# Sequence Changes in a Nanobody Against a Nucleotide-Binding Protein

The target is a nucleotide-binding protein from Nitrososphaerota.

Target sequence: MATREDFSRAAESGKVLAARCPKCSALHLAMTRFCPACGSRGLVAEEVEGRGTVATYTIITVAPEGFEGHTPYAWVVMAIDGTPLRVSGFMAGVASPADLPVGTRVRVAGHDERGVLIERS

Starting nanobody: QVQLVESGGGLVQAGGSLRLSCAASRSIFIFDNMGWYRQAPGKQRELVADIDIFGEAGYADSVKGRFTIARDNAKNTAYLQMNSLKPEDTAVYYCNAESWMFGSKDLWGQGTQVTVSS

This is the structural model for those sequences.
């Protein structure tokens, strides 16, 4: 089924890899193993456009190993347009709440050792 | 280096309960999926339960209604409450944690033995 590599590849193309339940048609992120809605297995991979709005965020000033040169930045939760899905990712250059009002339009811009990369649209 | 540490296994009589815990050794990593697998001697490892960062949980049919998975995101810890245990639940239970959105990692614990006597 879906792999972390498939997820990264979708993100590199500006998309989010999701998983659709074959029984109830509910949509989840690709790492989902059992459908939370109905318990079915065998979810089917499906790409969705990686566009949406900022739902919430946390500003990071003390970075984990490997991120020391990237502060300040934000971990952003993005609500994906036209779906019930959310995805989290790294957004550079966010030092204060004024830099990233909730509801800001954003897009998936890639994936690397930092995880999903998110940018303003 | 990040490790997953399981605890809470042991010997219990049929009908009893156990609560497994799985904690990451370093709290600076975020996992978008945590889960429990089990493997009985001579059998393949099977997924028992998993839970995403938002709290959405799923269960294998063989444990549904008896087991509950939960996670504490602040502690990077997952819990498996196992009630109404049966001899068939006897296995080594392994914690798994994955990072898809927050990097790319797939970590496994060393396992904890659960033995259910008849």
């Amino acid at each position: 089924m879906a792999t972390r590599e498939d997820f990264s590849r979708a993100a590199e193309s500006g998309k989010v890899l999701a998983a659709r339940c074959p029984k109830c048609s509910a949509l989840h992120l690709a790492m989902t193993r059992f459908c939370p809605a109905c318990g079915s297995r065998g979810l089917v991979a499906e790409e969705v456009e990686g566009r949406g709005t900022v739902a919430t965020y946390t500003i990071i000033t003390v970075a984990p190993e490997g991120f020391e040169g990237h502060t300040p930045y934000a971990w952003v939760v993005m609500a994906i347009d036209g779906t019930p899905l959310r995805v989290s990712g790294f957004m550079a250059g966010v030092a204060s709440p004024a830099d990233l009002p909730v509801g800001t339009r954003v897009r998936v811009a890639g994936h690397d050792e930092r995880g999903v990369l998110i940018e303003r649209s | 280096q990040v490790q997953l540490v399981e605890s809470g296994g042991g010997l219990v009589q049929a009908g009893g309960s156990l609560r497994l815990s799985c904690a990451a050794s370093r709290s600076i990593f975020i996992f978008d999926n945590m889960g429990w697998y089990r493997q009985a001697p001579g059998k393949q490892r099977e997924l028992v339960a998993d839970i995403d960062i938002f709290g959405e949980a799923g269960y294998a049919d063989s444990v549904k209604g008896r087991f509950t998975i939960a996670r504490d995101n602040a502690k990077n810890t997952a819990y498996l409450q196992m009630n109404s245990l049966k001899p068939e639940d006897t296995a080594v239970y392994y914690c798994n944690a994955e990072s898809w959105m927050f990097g790319s990692k797939d970590l496994w614990g060393q396992g904890t033995q659960v033995t259910v006597s008849s």

Structures and binding effects here are all computed from models, not measured at the bench. Residues are numbered sequentially along each chain.

## Round 1: D32L/G58V/Y59D/S99F

The first four mutations were spread over three loops of the binder. D32 in CDR1 lay close to target M31, G58 and Y59 in CDR2 lay near target F34, and S99 in CDR3 came near target R4. All four contacts were slight. The combination was strongly disfavored by the calculation, and the reference stayed the starting nanobody. The model found no dependable placement for this variant, so its new contacts cannot be read. One possible factor is Y59D, which exchanges an aromatic ring for a charge beside the greasy F34, but the four changes were not separated.

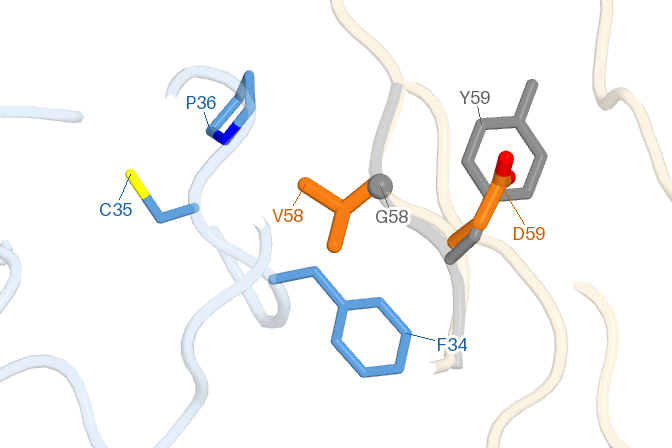
Close-up of G58V and Y59D, with the variant laid onto the earlier design's pose: old side chains in gray, new ones in orange, and target residues F34, C35 and P36 in blue. Throughout, dashed lines are the polar contacts of just the one model drawn; some don't hold up in repeat predictions, and the text doesn't count them.

## Round 2: G103P/K105E

Both mutations fell in CDR3. G103 ran lightly along target residues H111 to G115, and K105 sat at the edge of target R4. The modelled interaction became weaker, and the reference was kept. P103 now rested against target F67 and R114, while E105 formed a backbone hydrogen bond to R4, as did the unchanged S99. In exchange, the salt bridge from binder E98 to R4 disappeared, along with the contact between D106 and R4. Proline is rigid where glycine is flexible, which may have forced the loop into a new course.

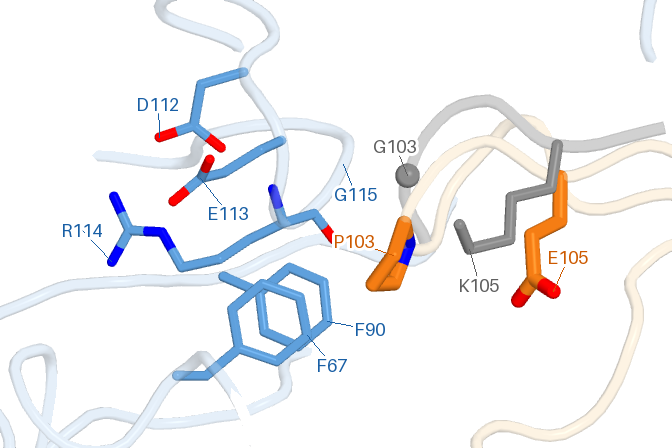
Close-up of G103P and K105E, with target residues F67, F90, D112, E113, R114 and G115.

## Round 3: I30F/F54L/M101I/F102Y

Here four hydrophobic positions changed together. I30 in CDR1 had no steady contact with the target. F54 in CDR2 lay against target R86. In CDR3, M101 was buried among target F7, L29, V87, S88 and V116 and shared a backbone-to-backbone hydrogen bond with V116, while F102 covered target W75 and S88. The variant is expected to be a much weaker binder, so nothing was carried forward. No reliable pose came out of the model. The new side chains are all still largely hydrophobic, so the shape of the contact surface may matter as much as its greasiness.

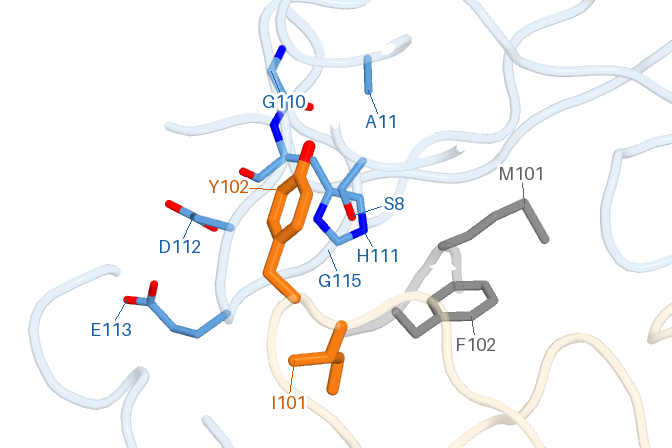
Close-up of M101I and F102Y, with the variant laid onto the earlier design's pose and target residues S8, A11, G110, H111, D112, E113 and G115 drawn.

## Round 4: N33G/F54H/F102W/K105L

N33 in CDR1 made a light contact with target M31. F54 and F102 held the places just described, against R86 and against W75 and S88, and K105 lay near R4. The calculation came out heavily against this set, and the reference did not change. Again the model could not settle on a pose. F54H puts a more polar ring where phenylalanine had been, which may have cost hydrophobic contact, though any of the four could be responsible.

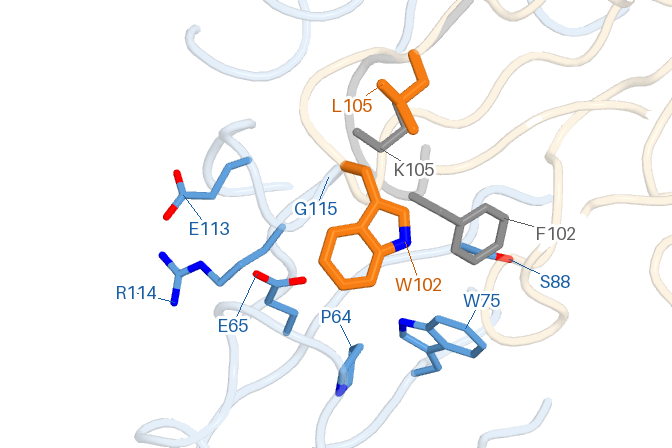
Close-up of F102W and K105L, with the variant laid onto the earlier design's pose and target residues P64, E65, W75, S88, E113, R114 and G115 drawn.

## Round 5: Y59F/W100Y/G103Q/D106S

W100, in the middle of CDR3, was the broadest contact in this set: it filled a space lined by target T3, R4, F7, A30 and M31, and its backbone bonded to H111. D106 paired with R4 through a salt bridge, G103 skimmed the H111 to G115 stretch, and Y59 lay near F34. Together the mutations made the modelled interaction far weaker, and the reference stood. Y100 reached only R4, F7 and M31, and its backbone bond to H111 was gone. S106 made no steady contact, Q103 came only near R4, and F59 stayed beside F34. F102 also lost W75 and S88, although F54 gained L29 and V77. Tyrosine's smaller ring system probably fills the W100 site less well.

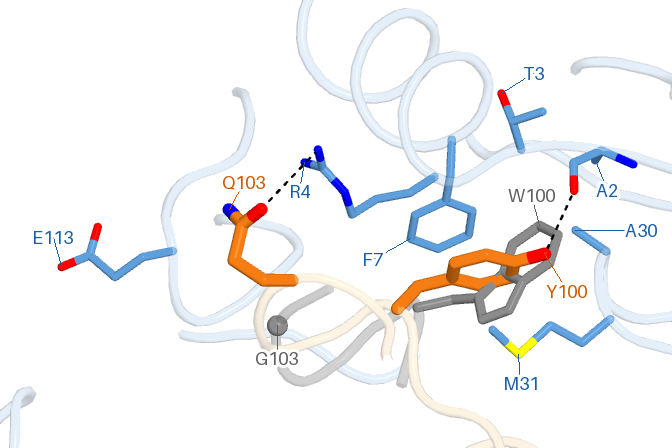
Close-up of W100Y and G103Q, with target residues A2, T3, R4, F7, A30, M31 and E113.

## Round 6: F102L/G103K

This pair altered neighbors in CDR3: F102, resting on target W75 and S88, and G103, lightly placed along H111 to G115. The change was disfavored by the calculation, and the reference remained in place. The whole pose shifted. L102 and K103 both ended up only grazing R4, the E98 salt bridge to R4 was lost, and so was the W100 backbone bond to H111. Binder I53 moved onto W75 instead. Leucine has no aromatic ring to set against W75, a likely part of the loss.

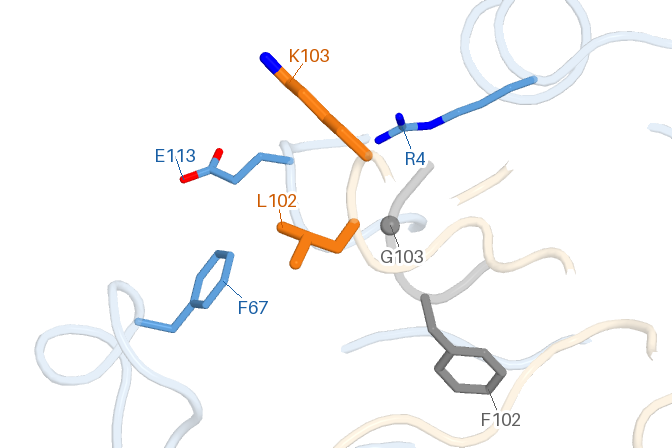
Close-up of F102L and G103K, with the old binder laid onto the new pose and target residues R4, F67 and E113 drawn.

## Round 7: F54V/S99D

F54 in CDR2 lay over target R86, and S99 in CDR3 made a marginal contact with R4. The pair is expected to be a far weaker binder, and the reference was retained. V54 no longer had steady contact with the target. D99 stayed near R4, yet the E98 salt bridge to R4 and the D106 contact with it both vanished. Valine is smaller than phenylalanine and probably too short to cover R86.

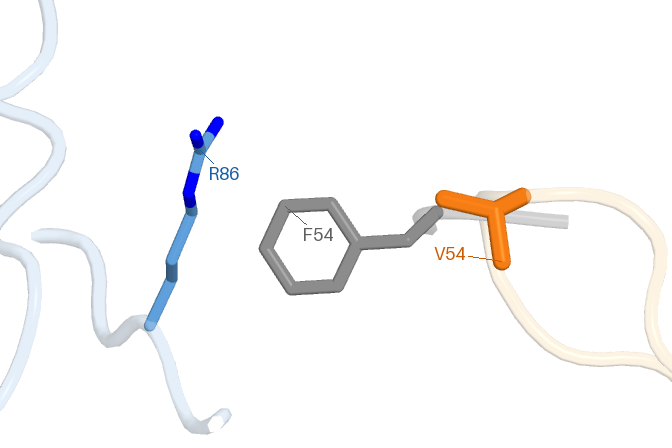
Close-up of F54V, with target residue R86.

## Round 8: E56H/D106S

E56 in CDR2 sat on target P36, and D106 in CDR3 formed a salt bridge with R4. The calculation favored this pair, which became the new reference. H56 kept the contact with P36, while S106 gave up the salt bridge and only brushed R4. The contacts do not explain the gain, since the visible change is a loss.

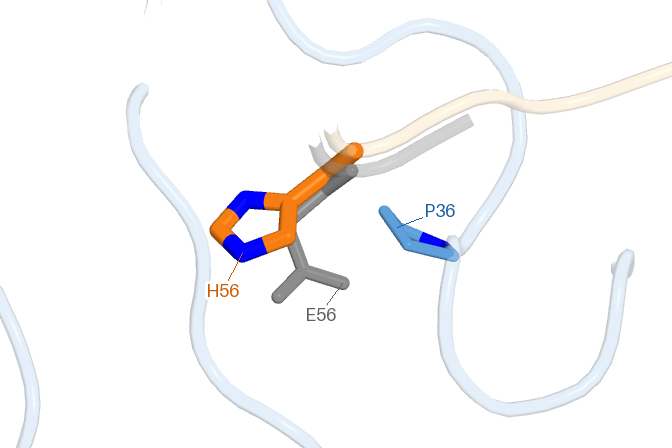
Close-up of E56H, with target residue P36.

## Round 9: F102I/G103K

With H56 and S106 now in the reference, CDR3 positions 102 and 103 changed again. F102 still lay on target W75 and S88, and G103 still touched H111 to G115 lightly. The modelled interaction became much weaker, and the reference held. I102 turned to H111, K103 merely neared G66 and E113, and I30 took up contact with W75. As with leucine, isoleucine offers no aromatic ring to W75, which may be part of the cost.

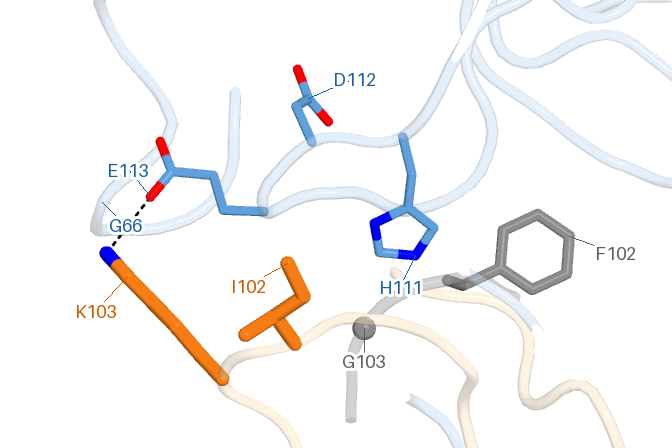
Close-up of F102I and G103K, with the old binder laid onto the new pose and target residues G66, H111, D112 and E113 drawn.

## Round 10: F29Y/D52E/K105R/S106E

F29 in CDR1 and D52 in CDR2 had no steady contact with the target, while K105 and S106 in CDR3 were lightly placed by R4. This set is expected to be a stronger binder and was carried forward whole. E106 formed a salt bridge with R4, R105 came near both R4 and E113, and E52 reached the edge of L29. Y29 still touched nothing steadily, and I28 lost its contact with P64. The new pairing of opposite charges at R4 is a plausible contributor, though the four were not tested apart.

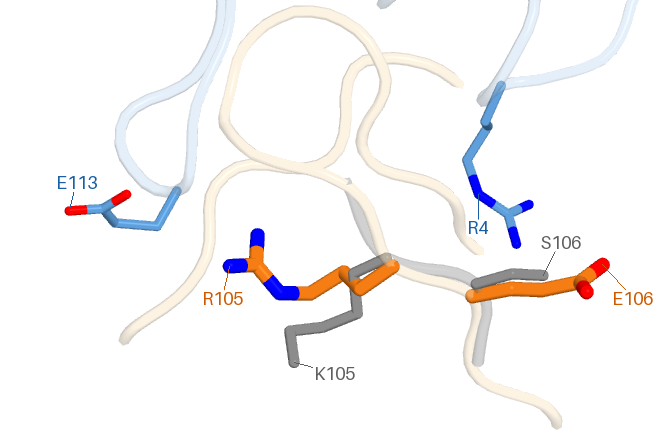
Close-up of K105R and S106E, with target residues R4 and E113.

## Round 11: W100L/S104E/R105T/E106D

All four mutations were in CDR3. W100 now filled a space formed by target A2, T3, R4, F7, A30 and M31, with its backbone bond to H111. S104 lay near R4 and H111, R105 near R4 and E113, and E106 held its salt bridge with R4. The calculation turned sharply against the variant, so the reference was unchanged. No trustworthy pose emerged. Leucine is much smaller than tryptophan, and the space around W100 was probably left underfilled.

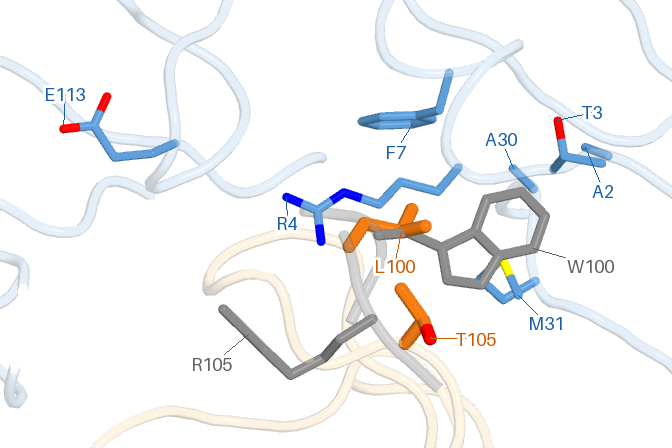
Close-up of W100L and R105T, with target residues A2, T3, R4, F7, A30, M31 and E113.

## Round 12: N33S/Y59N

N33 in CDR1 rested against target M31, and Y59 in CDR2 lay at the margin of F34. With both replaced, the modelled interaction grew stronger, and the pair joined the reference. S33 kept M31 and N59 kept its light touch on F34. Because these contacts are the same as before, they offer no reason for the improvement.

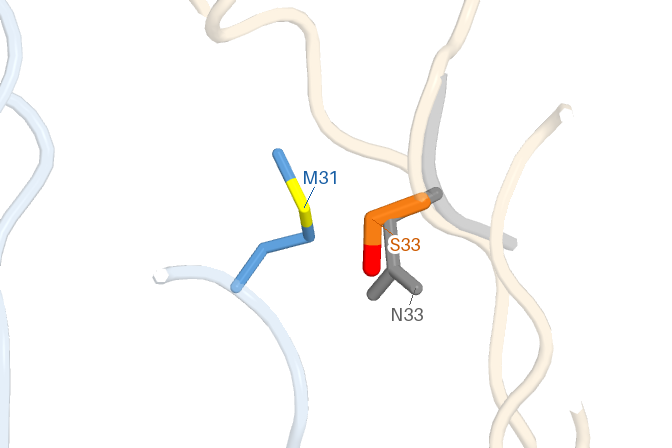
Close-up of N33S, with target residue M31.

## Round 13: D50T/G103A

D50 in CDR2 lay against target R33, and its side chain hydrogen-bonded to that residue's backbone. G103 made a backbone hydrogen bond to H111. The exchange is expected to give a weaker binder, and the reference stayed. T50 touched R33 and F34 without the hydrogen bond, and A103 moved onto E113, losing its own. New bonds from E52 to T32 and from S104 to R4 did not compensate, and the R26 salt bridge with E65 was also lost. Threonine lacks aspartate's negative charge, which probably suited R33.

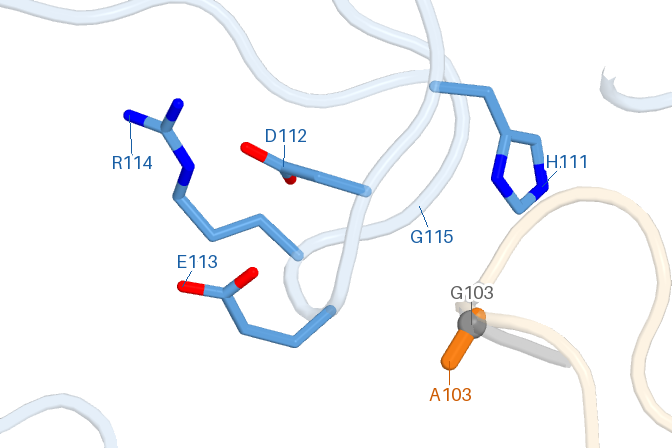
Close-up of G103A, with target residues H111, D112, E113, R114 and G115.

## Round 14: I28T/F54P/A57V/F102I

F54 now covered target L29, V77 and R86, and F102 still lay on W75 and S88. I28 and A57 made only slight contacts, with E65 and P36. This set was strongly disfavored by the calculation and was not kept. The model gave no firm pose. Two aromatic rings were removed at once, a likely but unproven cause.

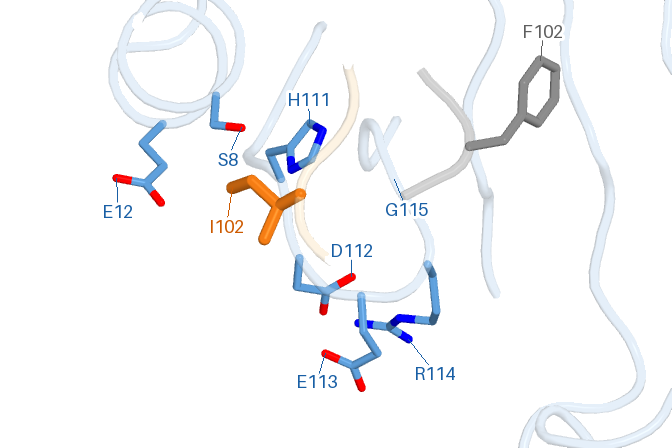
Close-up of F102I, with the variant laid onto the earlier design's pose and target residues S8, E12, H111, D112, E113, R114 and G115 drawn.

## Round 15: H56Q/G58F/N59Q/G103Q

H56 rested on target P36, G58 and N59 lay lightly by F34, and G103 held its backbone bond to H111. The variant is expected to bind far more weakly, leaving the reference as it was. Q56 kept P36 and F58 gained a fuller contact with F34, but Q59 lost its footing and Q103 shifted to F67. Contacts from S33 to M31 and from L47 to R33 went too, as did the D50 hydrogen bond. The bulk added at position 58 may have disturbed its surroundings.

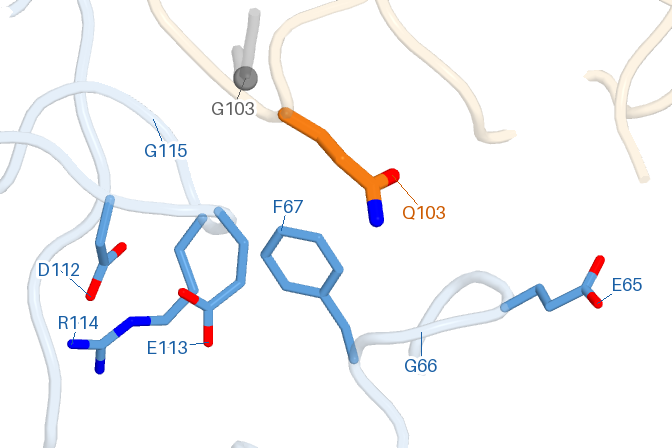
Close-up of G103Q, with target residues E65, G66, F67, D112, E113, R114 and G115.

## Round 16: S33N/R105E

S33 lay against target M31, and R105 sat near R4 and E113. Returning position 33 to asparagine while reversing the charge at 105 made the modelled interaction weaker, and the reference was retained. N33 kept M31. E105 stayed near R4 but no longer near E113, and the G103 backbone bond to H111 was lost. Like charges on E105 and E113 would repel, which may have contributed.

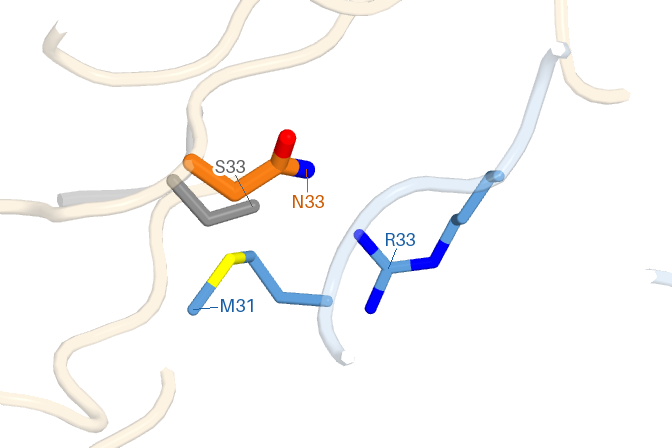
Close-up of S33N, with target residues M31 and R33.

## Round 17: E52L/F102W

E52 in CDR2 lay against target M31, and F102 in CDR3 against W75 and S88. The calculation disfavored the pair, so the reference did not move. L52 touched M31 and T32, but W102 kept only W75. S33 lost M31, and F54 lost L29. Tryptophan is bulkier than phenylalanine and may not fit the same space.

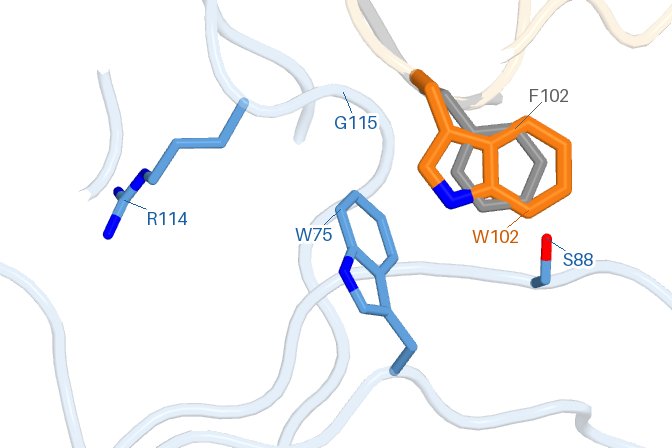
Close-up of F102W, with target residues W75, S88, R114 and G115.

## Round 18: R26K/S99G

R26 in CDR1 formed a salt bridge with target E65, and S99 lay lightly by R4. The modelled interaction weakened, and the reference remained the design from round 12. K26 had no steady contact, G99 still grazed R4, and the G103 backbone bond to H111 was lost. Lysine has arginine's charge but a different head group, so charge alone was apparently not enough to hold E65.

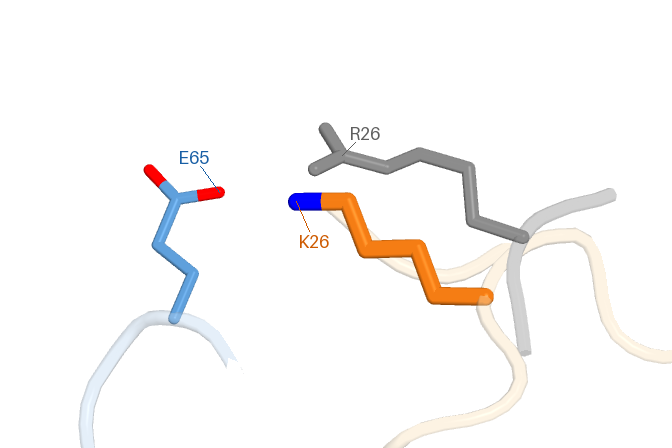
Close-up of R26K, with target residue E65.

## The final design

The best design carries F29Y, N33S, D52E, E56H, Y59N, K105R and D106E relative to the start, and is predicted to be a far stronger binder.

Final nanobody: QVQLVESGGGLVQAGGSLRLSCAASRSIYIFDSMGWYRQAPGKQRELVADIEIFGHAGNADSVKGRFTIARDNAKNTAYLQMNSLKPEDTAVYYCNAESWMFGSRELWGQGTQVTVSS

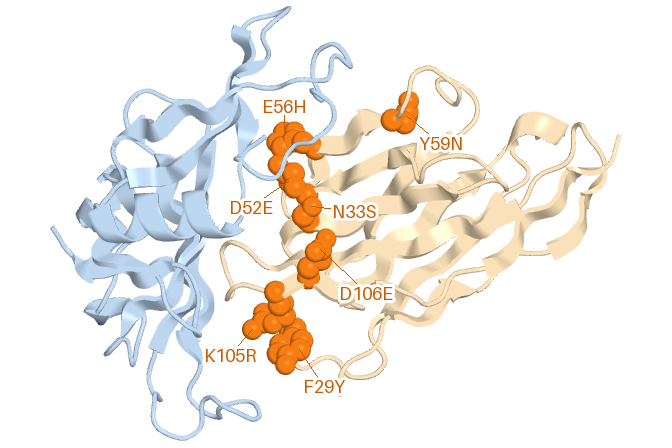
The whole final complex, with the target in pale blue, the binder in pale orange, and the side chains that differ from the start as orange spheres.

## What this target wants from a binder

The predictions favor a CDR3 with large hydrophobic side chains at its center. W100 fills the space around target F7, A30 and M31, and both smaller replacements, tyrosine and leucine, appeared in strongly disfavored sets. M101 sits among F7, V87 and V116, and its one replacement, isoleucine, also lost in company. Phenylalanine is the safest choice at 102, facing W75 and S88: tyrosine, tryptophan, leucine and isoleucine all came in losing combinations. F54 in CDR2 deserves the same caution, since leucine, histidine, valine and proline fared no better there.

Around this core, the target's arginines suit acidic partners. E98 bridges R4 and R33 and was never itself mutated, while D50 supports R33. Glutamate at 106 adds a bridge to R4, but that bridge is not a strict requirement, because serine there was part of a favored pair. Arginine at 105, near E113, was also in a favored set, whereas glutamate at 105 appeared only in disfavored ones. In CDR1, R26 looks better than lysine for reaching E65.

Glycine at 103 is best left alone, as proline, glutamine, lysine and alanine all sat in losing sets. Small or polar residues are accepted at the edges, with serine at 33 and asparagine at 59, and histidine works at 56 against P36. Most mutations were tested in groups, so these preferences are guides, not isolated effects.